Interviewer: The target is large ribosomal subunit protein uL29c from Bacillariophyta, with this sequence: MSLPQFTDILSLSNVEISKAIIETETKLFNLRFKKATRQNLKSHEIKYAKRELAHLKTLLTLRLENAEQPE

The starting antibody Fv, numbered sequentially along each chain, is: VH: QVQLVQSGAEVKKPGASVKVSCKASGYSVRKSQISWVRQAPGQGIEWMGWIISILDTTNYAQKVQGRVTMTTDRSTSTAYMDLRSLRSDDTAVYYCARQKVLGVDDDSGDSALDVWGQGTTVTVSS VL: DVVMTQSPLSLPVTLGQPASISCRSSQSLKYLSFPIGLNWFQQRPGQSPRRLIYKVSNRASGVPDRFSGSGSGTDFTLKISRVEAEDVGFYYCMQHVENPWTFGGGTKVEIK

Designer: The structures are computer models, and every effect on binding is predicted from them rather than measured.

Interviewer: What does D to A at heavy-chain position 110 do?

Designer: It is predicted to strengthen binding and becomes the running best. Both side chains at this CDR-H3 site rest against target S11, so shedding the charge may be what helps. The gain comes even though heavy-chain D106 loses its hydrogen bonds to target S13, N14 and V15, and heavy-chain D107 approaches the similarly charged target E16.

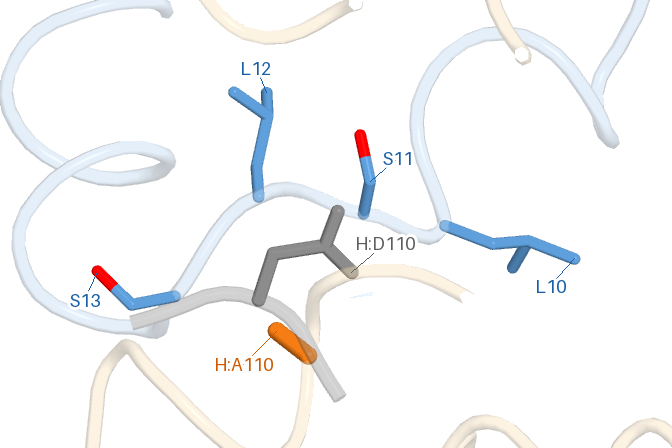
D to A at heavy-chain position 110, with the old side chain gray, the new one orange and target L10 through S13 blue. Dashes in these pictures mark polar contacts in a single prediction; the discussion ignores those that don't recur across predictions.

Interviewer: What about D to Q at heavy-chain position 106, with A to M at 110?

Designer: Predicted binding is about unchanged, so neither is kept. Position 106 has no lasting contact either way. The methionine reaches target R63 in place of S11, while heavy-chain L102 and V104 lose touch with R63, suggesting a trade of contacts.

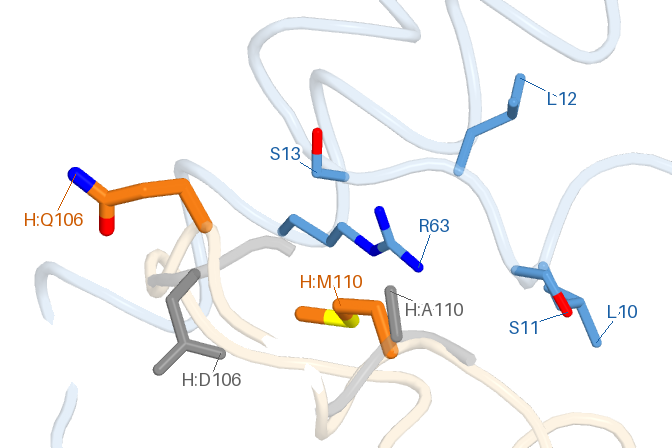
Heavy-chain D to Q at 106 and A to M at 110, with target L10 through S13 and R63.

Interviewer: And K to R at heavy-chain position 31, with V to D at 101?

Designer: The pair is predicted to weaken binding sharply and is dropped. In the running best, heavy-chain K31 in CDR-H1 meets target N66 and E71, while heavy-chain V101 in CDR-H3 touches target L10 and hydrogen-bonds through its backbone to R63. The new design has no reliably modelled placement. A charge beside leucine could be costly, but either replacement may be responsible.

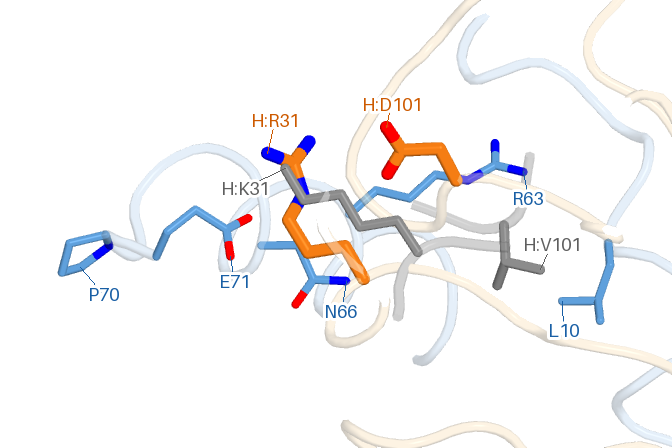
Heavy-chain K to R at 31 and V to D at 101, with target L10, R63, N66 and E71.

Interviewer: How does S to N at heavy-chain position 111 fare alongside Y to G at light-chain position 31?

Designer: This design is predicted to weaken binding, so the running best stands. Heavy-chain 111 only grazes target S11 in both forms. Glycine removes the CDR-L1 ring that lies against target I9 and L12, and light-chain L32 loses target A20 and E23. That lost packing is a plausible cause, though it is not isolated.

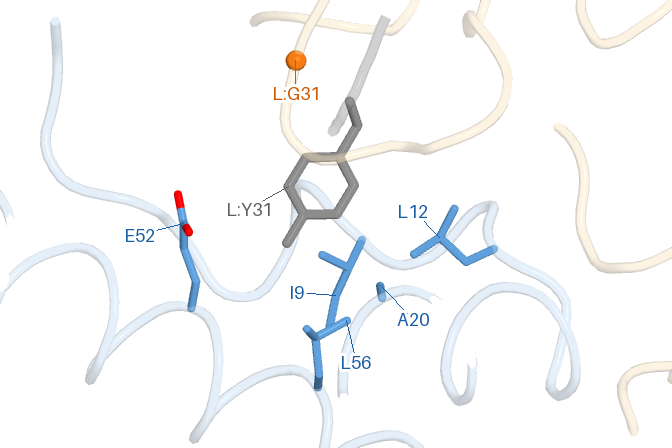
Y to G at light-chain position 31, with target I9, L12, A20, E52 and L56.

Interviewer: What happens with K to Y at heavy-chain position 31 and V to Q at 101?

Designer: Binding is predicted to weaken greatly, and both are discarded. Again the model cannot place the antibody with confidence, leaving no new contacts to compare. Glutamine is neutral, so charge at 101 cannot explain both designs. At least one of the original side chains seems to matter.

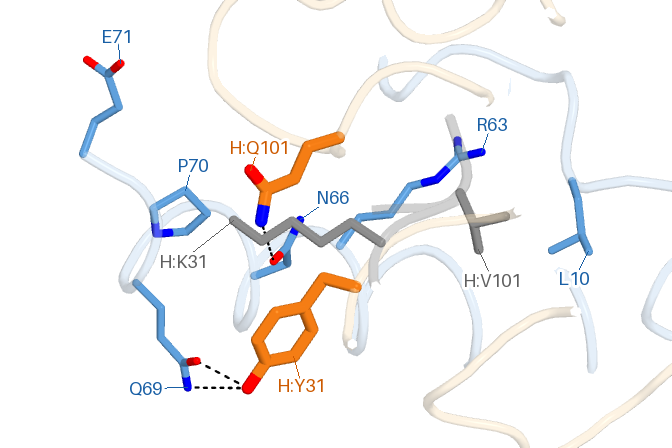
Heavy-chain K to Y at 31 and V to Q at 101, with target L10, R63, N66 and E71.

Interviewer: And Q to V at heavy-chain position 99?

Designer: That is predicted to weaken binding and is not kept. The CDR-H3 glutamine hydrogen-bonds to the backbone of target L10. Valine can only lean against that residue, as heavy-chain Q33 now does too. The added packing apparently does not repay the lost polar bond.

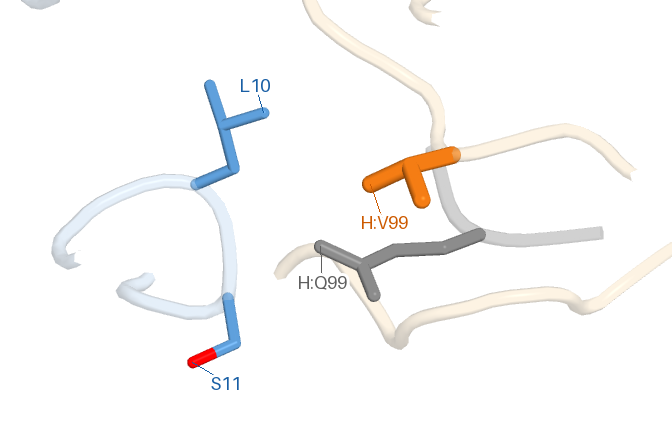
Q to V at heavy-chain position 99, with target L10 and S11.

Interviewer: What about L to F at heavy-chain position 55, with Q to R at 99?

Designer: Together they are predicted to strengthen binding, and both join the running best. In CDR-H2, phenylalanine keeps leucine's contact with target F6 and extends to L62. Arginine exchanges the bond to target L10's backbone for packing on L10 and a hydrogen bond to S11, which light-chain I36 and K55 now also touch. Broader hydrophobic cover and a long hydrogen-bond donor could both contribute.

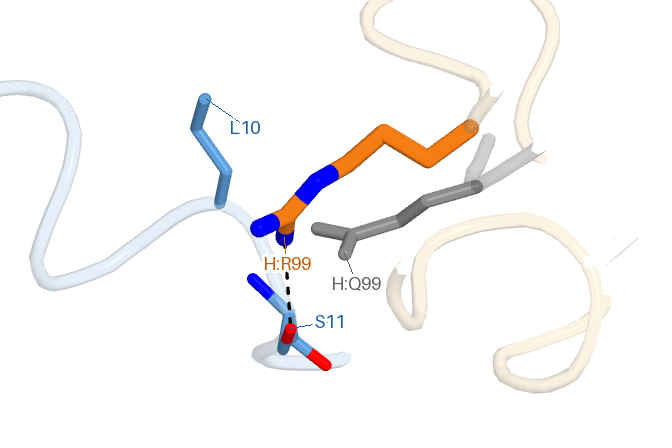
Q to R at heavy-chain position 99, with target L10 and S11.

Interviewer: How do R to Y at heavy-chain position 30 and A to Y at 110 fare?

Designer: They are predicted to strengthen binding and are carried forward. Position 30 in CDR-H1 makes no stable contact before or after. At 110, where alanine meets only target S11, tyrosine spans S11, S13 and R63. Heavy-chain Y27 also gains target E71, and heavy-chain D105 gains target N14. The ring's reach at 110 is a tempting explanation, but an indirect effect from 30 remains possible.

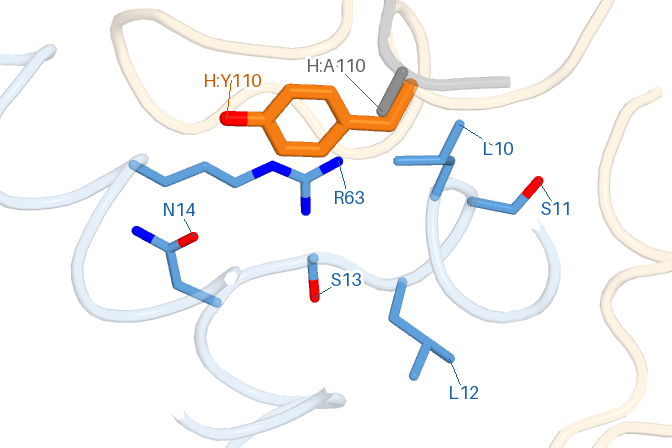
A to Y at heavy-chain position 110, with target L10 through N14 and R63.

Interviewer: And G to D at heavy-chain position 103, with Y to E at 110?

Designer: These replacements are predicted to weaken binding and are set aside. The aspartate hydrogen-bonds to target N66, as glycine's backbone does. Glutamate bonds to target S11 but gives up the ring's contacts with S13 and R63, which may cost more than the bond earns. Losing glycine's flexibility could also hurt.

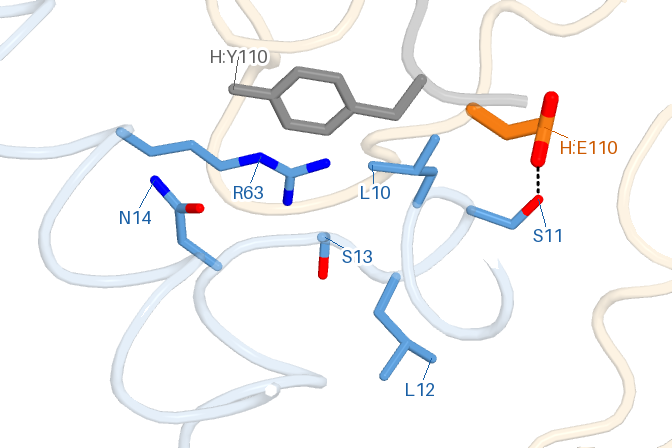
Y to E at heavy-chain position 110, with target L10 through N14 and R63.

Interviewer: What comes of D to Y at heavy-chain position 107, with L to P at light-chain position 32?

Designer: The design is predicted to weaken binding severely and is dropped. In the running best, heavy-chain D107 touches target S13 near E16, and light-chain L32 lies against target A20 and E23. No dependable arrangement emerges afterward. Proline might distort CDR-L1, or tyrosine might crowd CDR-H3, but contacts cannot settle it.

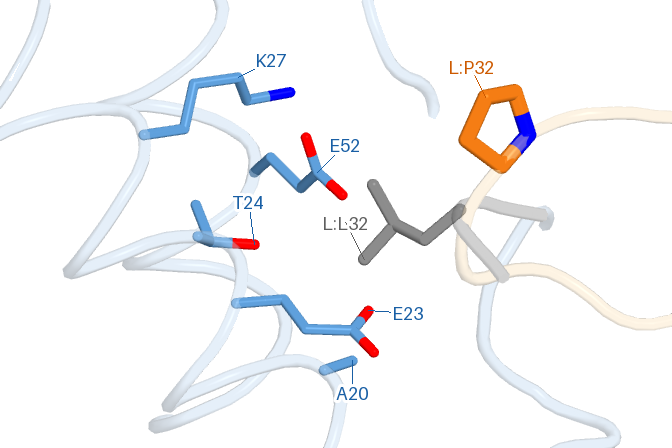
L to P at light-chain position 32, with target A20, E23, T24, K27 and E52.

Interviewer: What does V to Y at heavy-chain position 101 do?

Designer: Even alone, it is predicted to weaken binding greatly, so valine stays. The backbone bond to target R63 survives, but light-chain S33 loses its backbone bond to target E23, and light-chain I36 leaves target L12. The bulky ring may shift the whole antibody. With the aspartate and glutamine designs, this suggests a preference for a compact, nonpolar side chain.

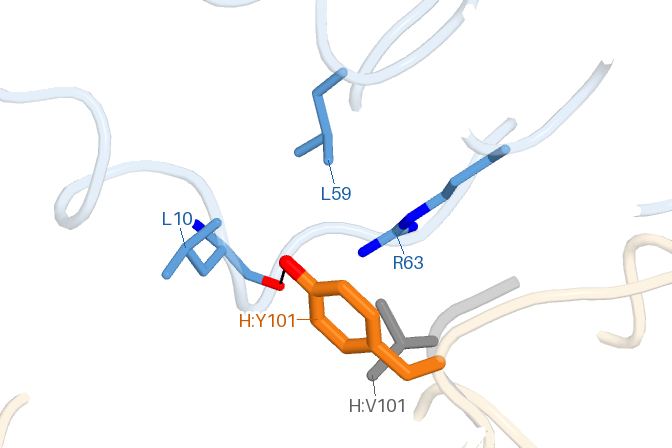
V to Y at heavy-chain position 101, with the old binder overlaid on the new pose near target L10, L59 and R63.

Interviewer: And I to L at light-chain position 36?

Designer: It leaves predicted binding essentially level, and isoleucine is retained. These similar hydrophobic side chains both sit against target S11 and L12. Light-chain F34 loses its contact with target E23 at little apparent cost.

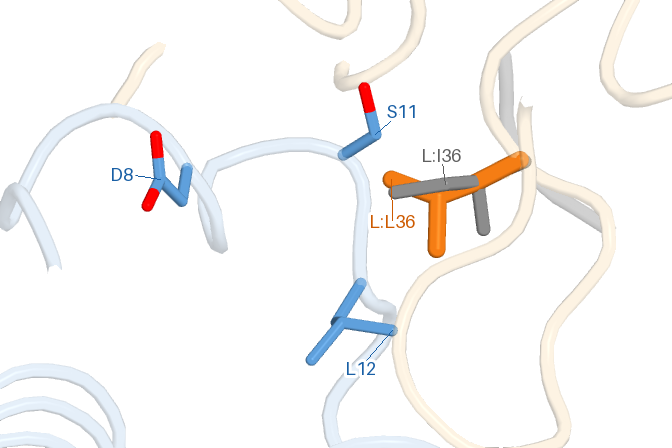
I to L at light-chain position 36, with target D8, S11 and L12.

Interviewer: What about K to L at heavy-chain position 100, with Y to E at 110?

Designer: The combination is predicted to weaken binding and is not adopted. Position 100 stays marginal, brushing target E71 as lysine and R63 as leucine. Glutamate again holds target S11 without S13 or R63, and heavy-chain D105 releases target N14. Its presence in two unfavorable designs casts suspicion on it without isolating it.

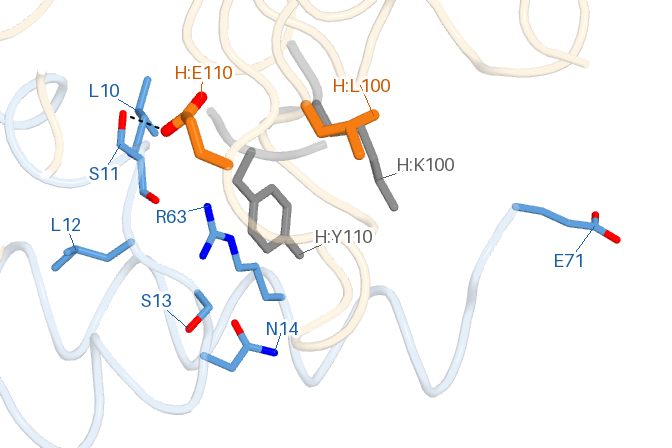
Heavy-chain K to L at 100 and Y to E at 110, with target L10 through N14, R63 and E71.

Interviewer: How does Y to R at heavy-chain position 110 fare with I to N at light-chain position 36?

Designer: Binding is predicted to weaken steeply, so neither stays. Arginine touches target S13 and bonds to the backbone of L12, but brings a positive charge close to R63. Asparagine gives up isoleucine's packing on target S11 and L12, merely skimming D8 and S11. Repulsion and lost hydrophobic contact may both count.

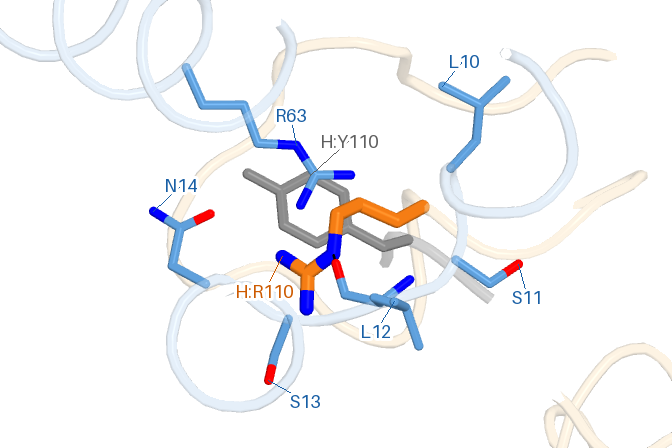
Y to R at heavy-chain position 110, with target L10 through N14 and R63.

Interviewer: And D to E at heavy-chain position 105?

Designer: Little change in binding is predicted, and aspartate remains. Both acids rest on target N14 and hydrogen-bond to its backbone. Glutamate adds a bond to the N14 side chain, perhaps offset by the cost of ordering a longer chain.

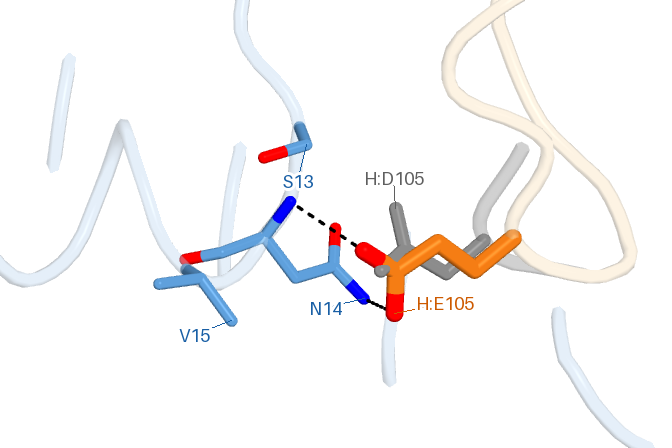
D to E at heavy-chain position 105, with target S13, N14 and V15.

Interviewer: What happens with V to D at heavy-chain position 104 and Y to D at 110?

Designer: They are predicted to weaken binding, and the running best holds. Position 104 loses its backbone bond to target E71 and finds no steady partner. Aspartate at 110 behaves like glutamate, bonding to target S11 while missing S13 and R63. Either loss could matter.

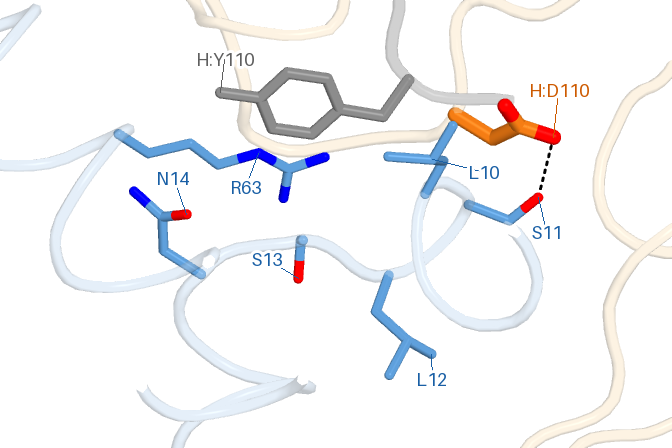
Y to D at heavy-chain position 110, with target L10 through N14 and R63.

Interviewer: What about S to Y at heavy-chain position 111?

Designer: This replacement is predicted to weaken binding greatly and is rejected. Serine scarcely reaches target S11, whereas tyrosine presses against it and hydrogen-bonds to E16. However, heavy-chain Y27 loses target E71, and heavy-chain D105 loses target N14. Making room for the ring may displace the loops, outweighing the local gains.

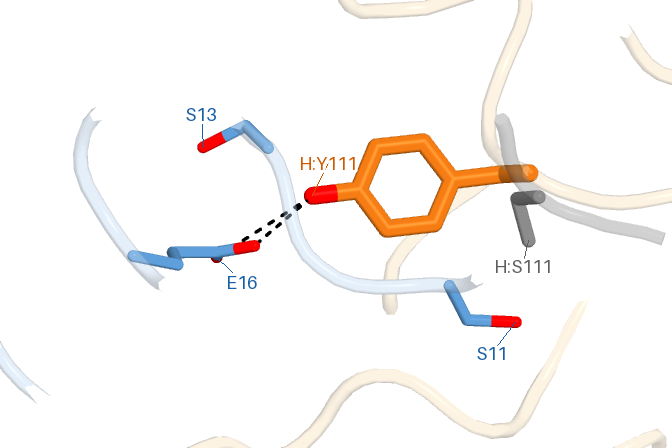
S to Y at heavy-chain position 111, with target S11, S13 and E16.

Interviewer: Which design comes out best overall?

Designer: The one with heavy-chain R to Y at position 30, L to F at 55, Q to R at 99 and D to Y at 110, by way of alanine. It is predicted to strengthen binding greatly over the start, with a confidently modelled interface.

Its sequence is: VH: QVQLVQSGAEVKKPGASVKVSCKASGYSVYKSQISWVRQAPGQGIEWMGWIISIFDTTNYAQKVQGRVTMTTDRSTSTAYMDLRSLRSDDTAVYYCARRKVLGVDDDSGYSALDVWGQGTTVTVSS VL: DVVMTQSPLSLPVTLGQPASISCRSSQSLKYLSFPIGLNWFQQRPGQSPRRLIYKVSNRASGVPDRFSGSGSGTDFTLKISRVEAEDVGFYYCMQHVENPWTFGGGTKVEIK

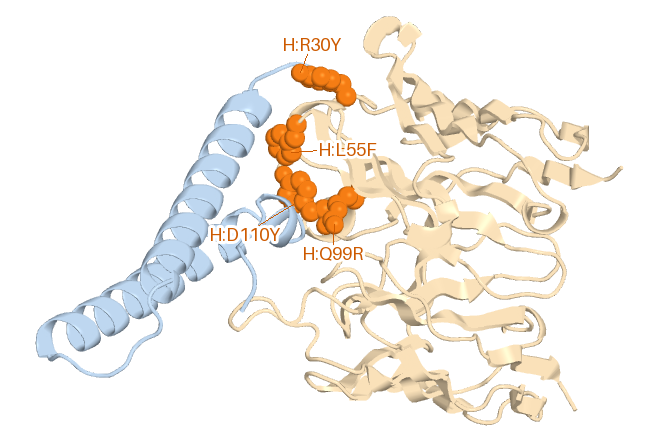
The whole final complex, with the target pale blue, the binder pale orange and side chains that differ from the start as orange spheres.

Interviewer: What does this target want from a binder?

Designer: The predictions favor covering target I9 through S13 with both chains. In the heavy chain, that means a long hydrogen-bond donor at 99, compact valine at 101, and an uncharged aromatic at 110 that also reaches target R63. Heavy-chain F55 covers target F6 and L62, while heavy-chain L102 meets target L62, R63 and N66. The evidence for heavy-chain F55, R99 and Y110 comes from paired replacements, so their separate shares are uncertain.

The favored models also keep light-chain Y31 and F34 as aromatics against target L12, with isoleucine or leucine at light-chain 36. Light-chain L32 and S33 engage target E23, and light-chain K55 forms a salt bridge with target E16.

The predictions argue against charge at heavy-chain 110, bulky or polar replacements at 101, and a large ring at 111. More tentatively, they disfavor stripping the hydrophobic side chains from light-chain 31, 32 and 36.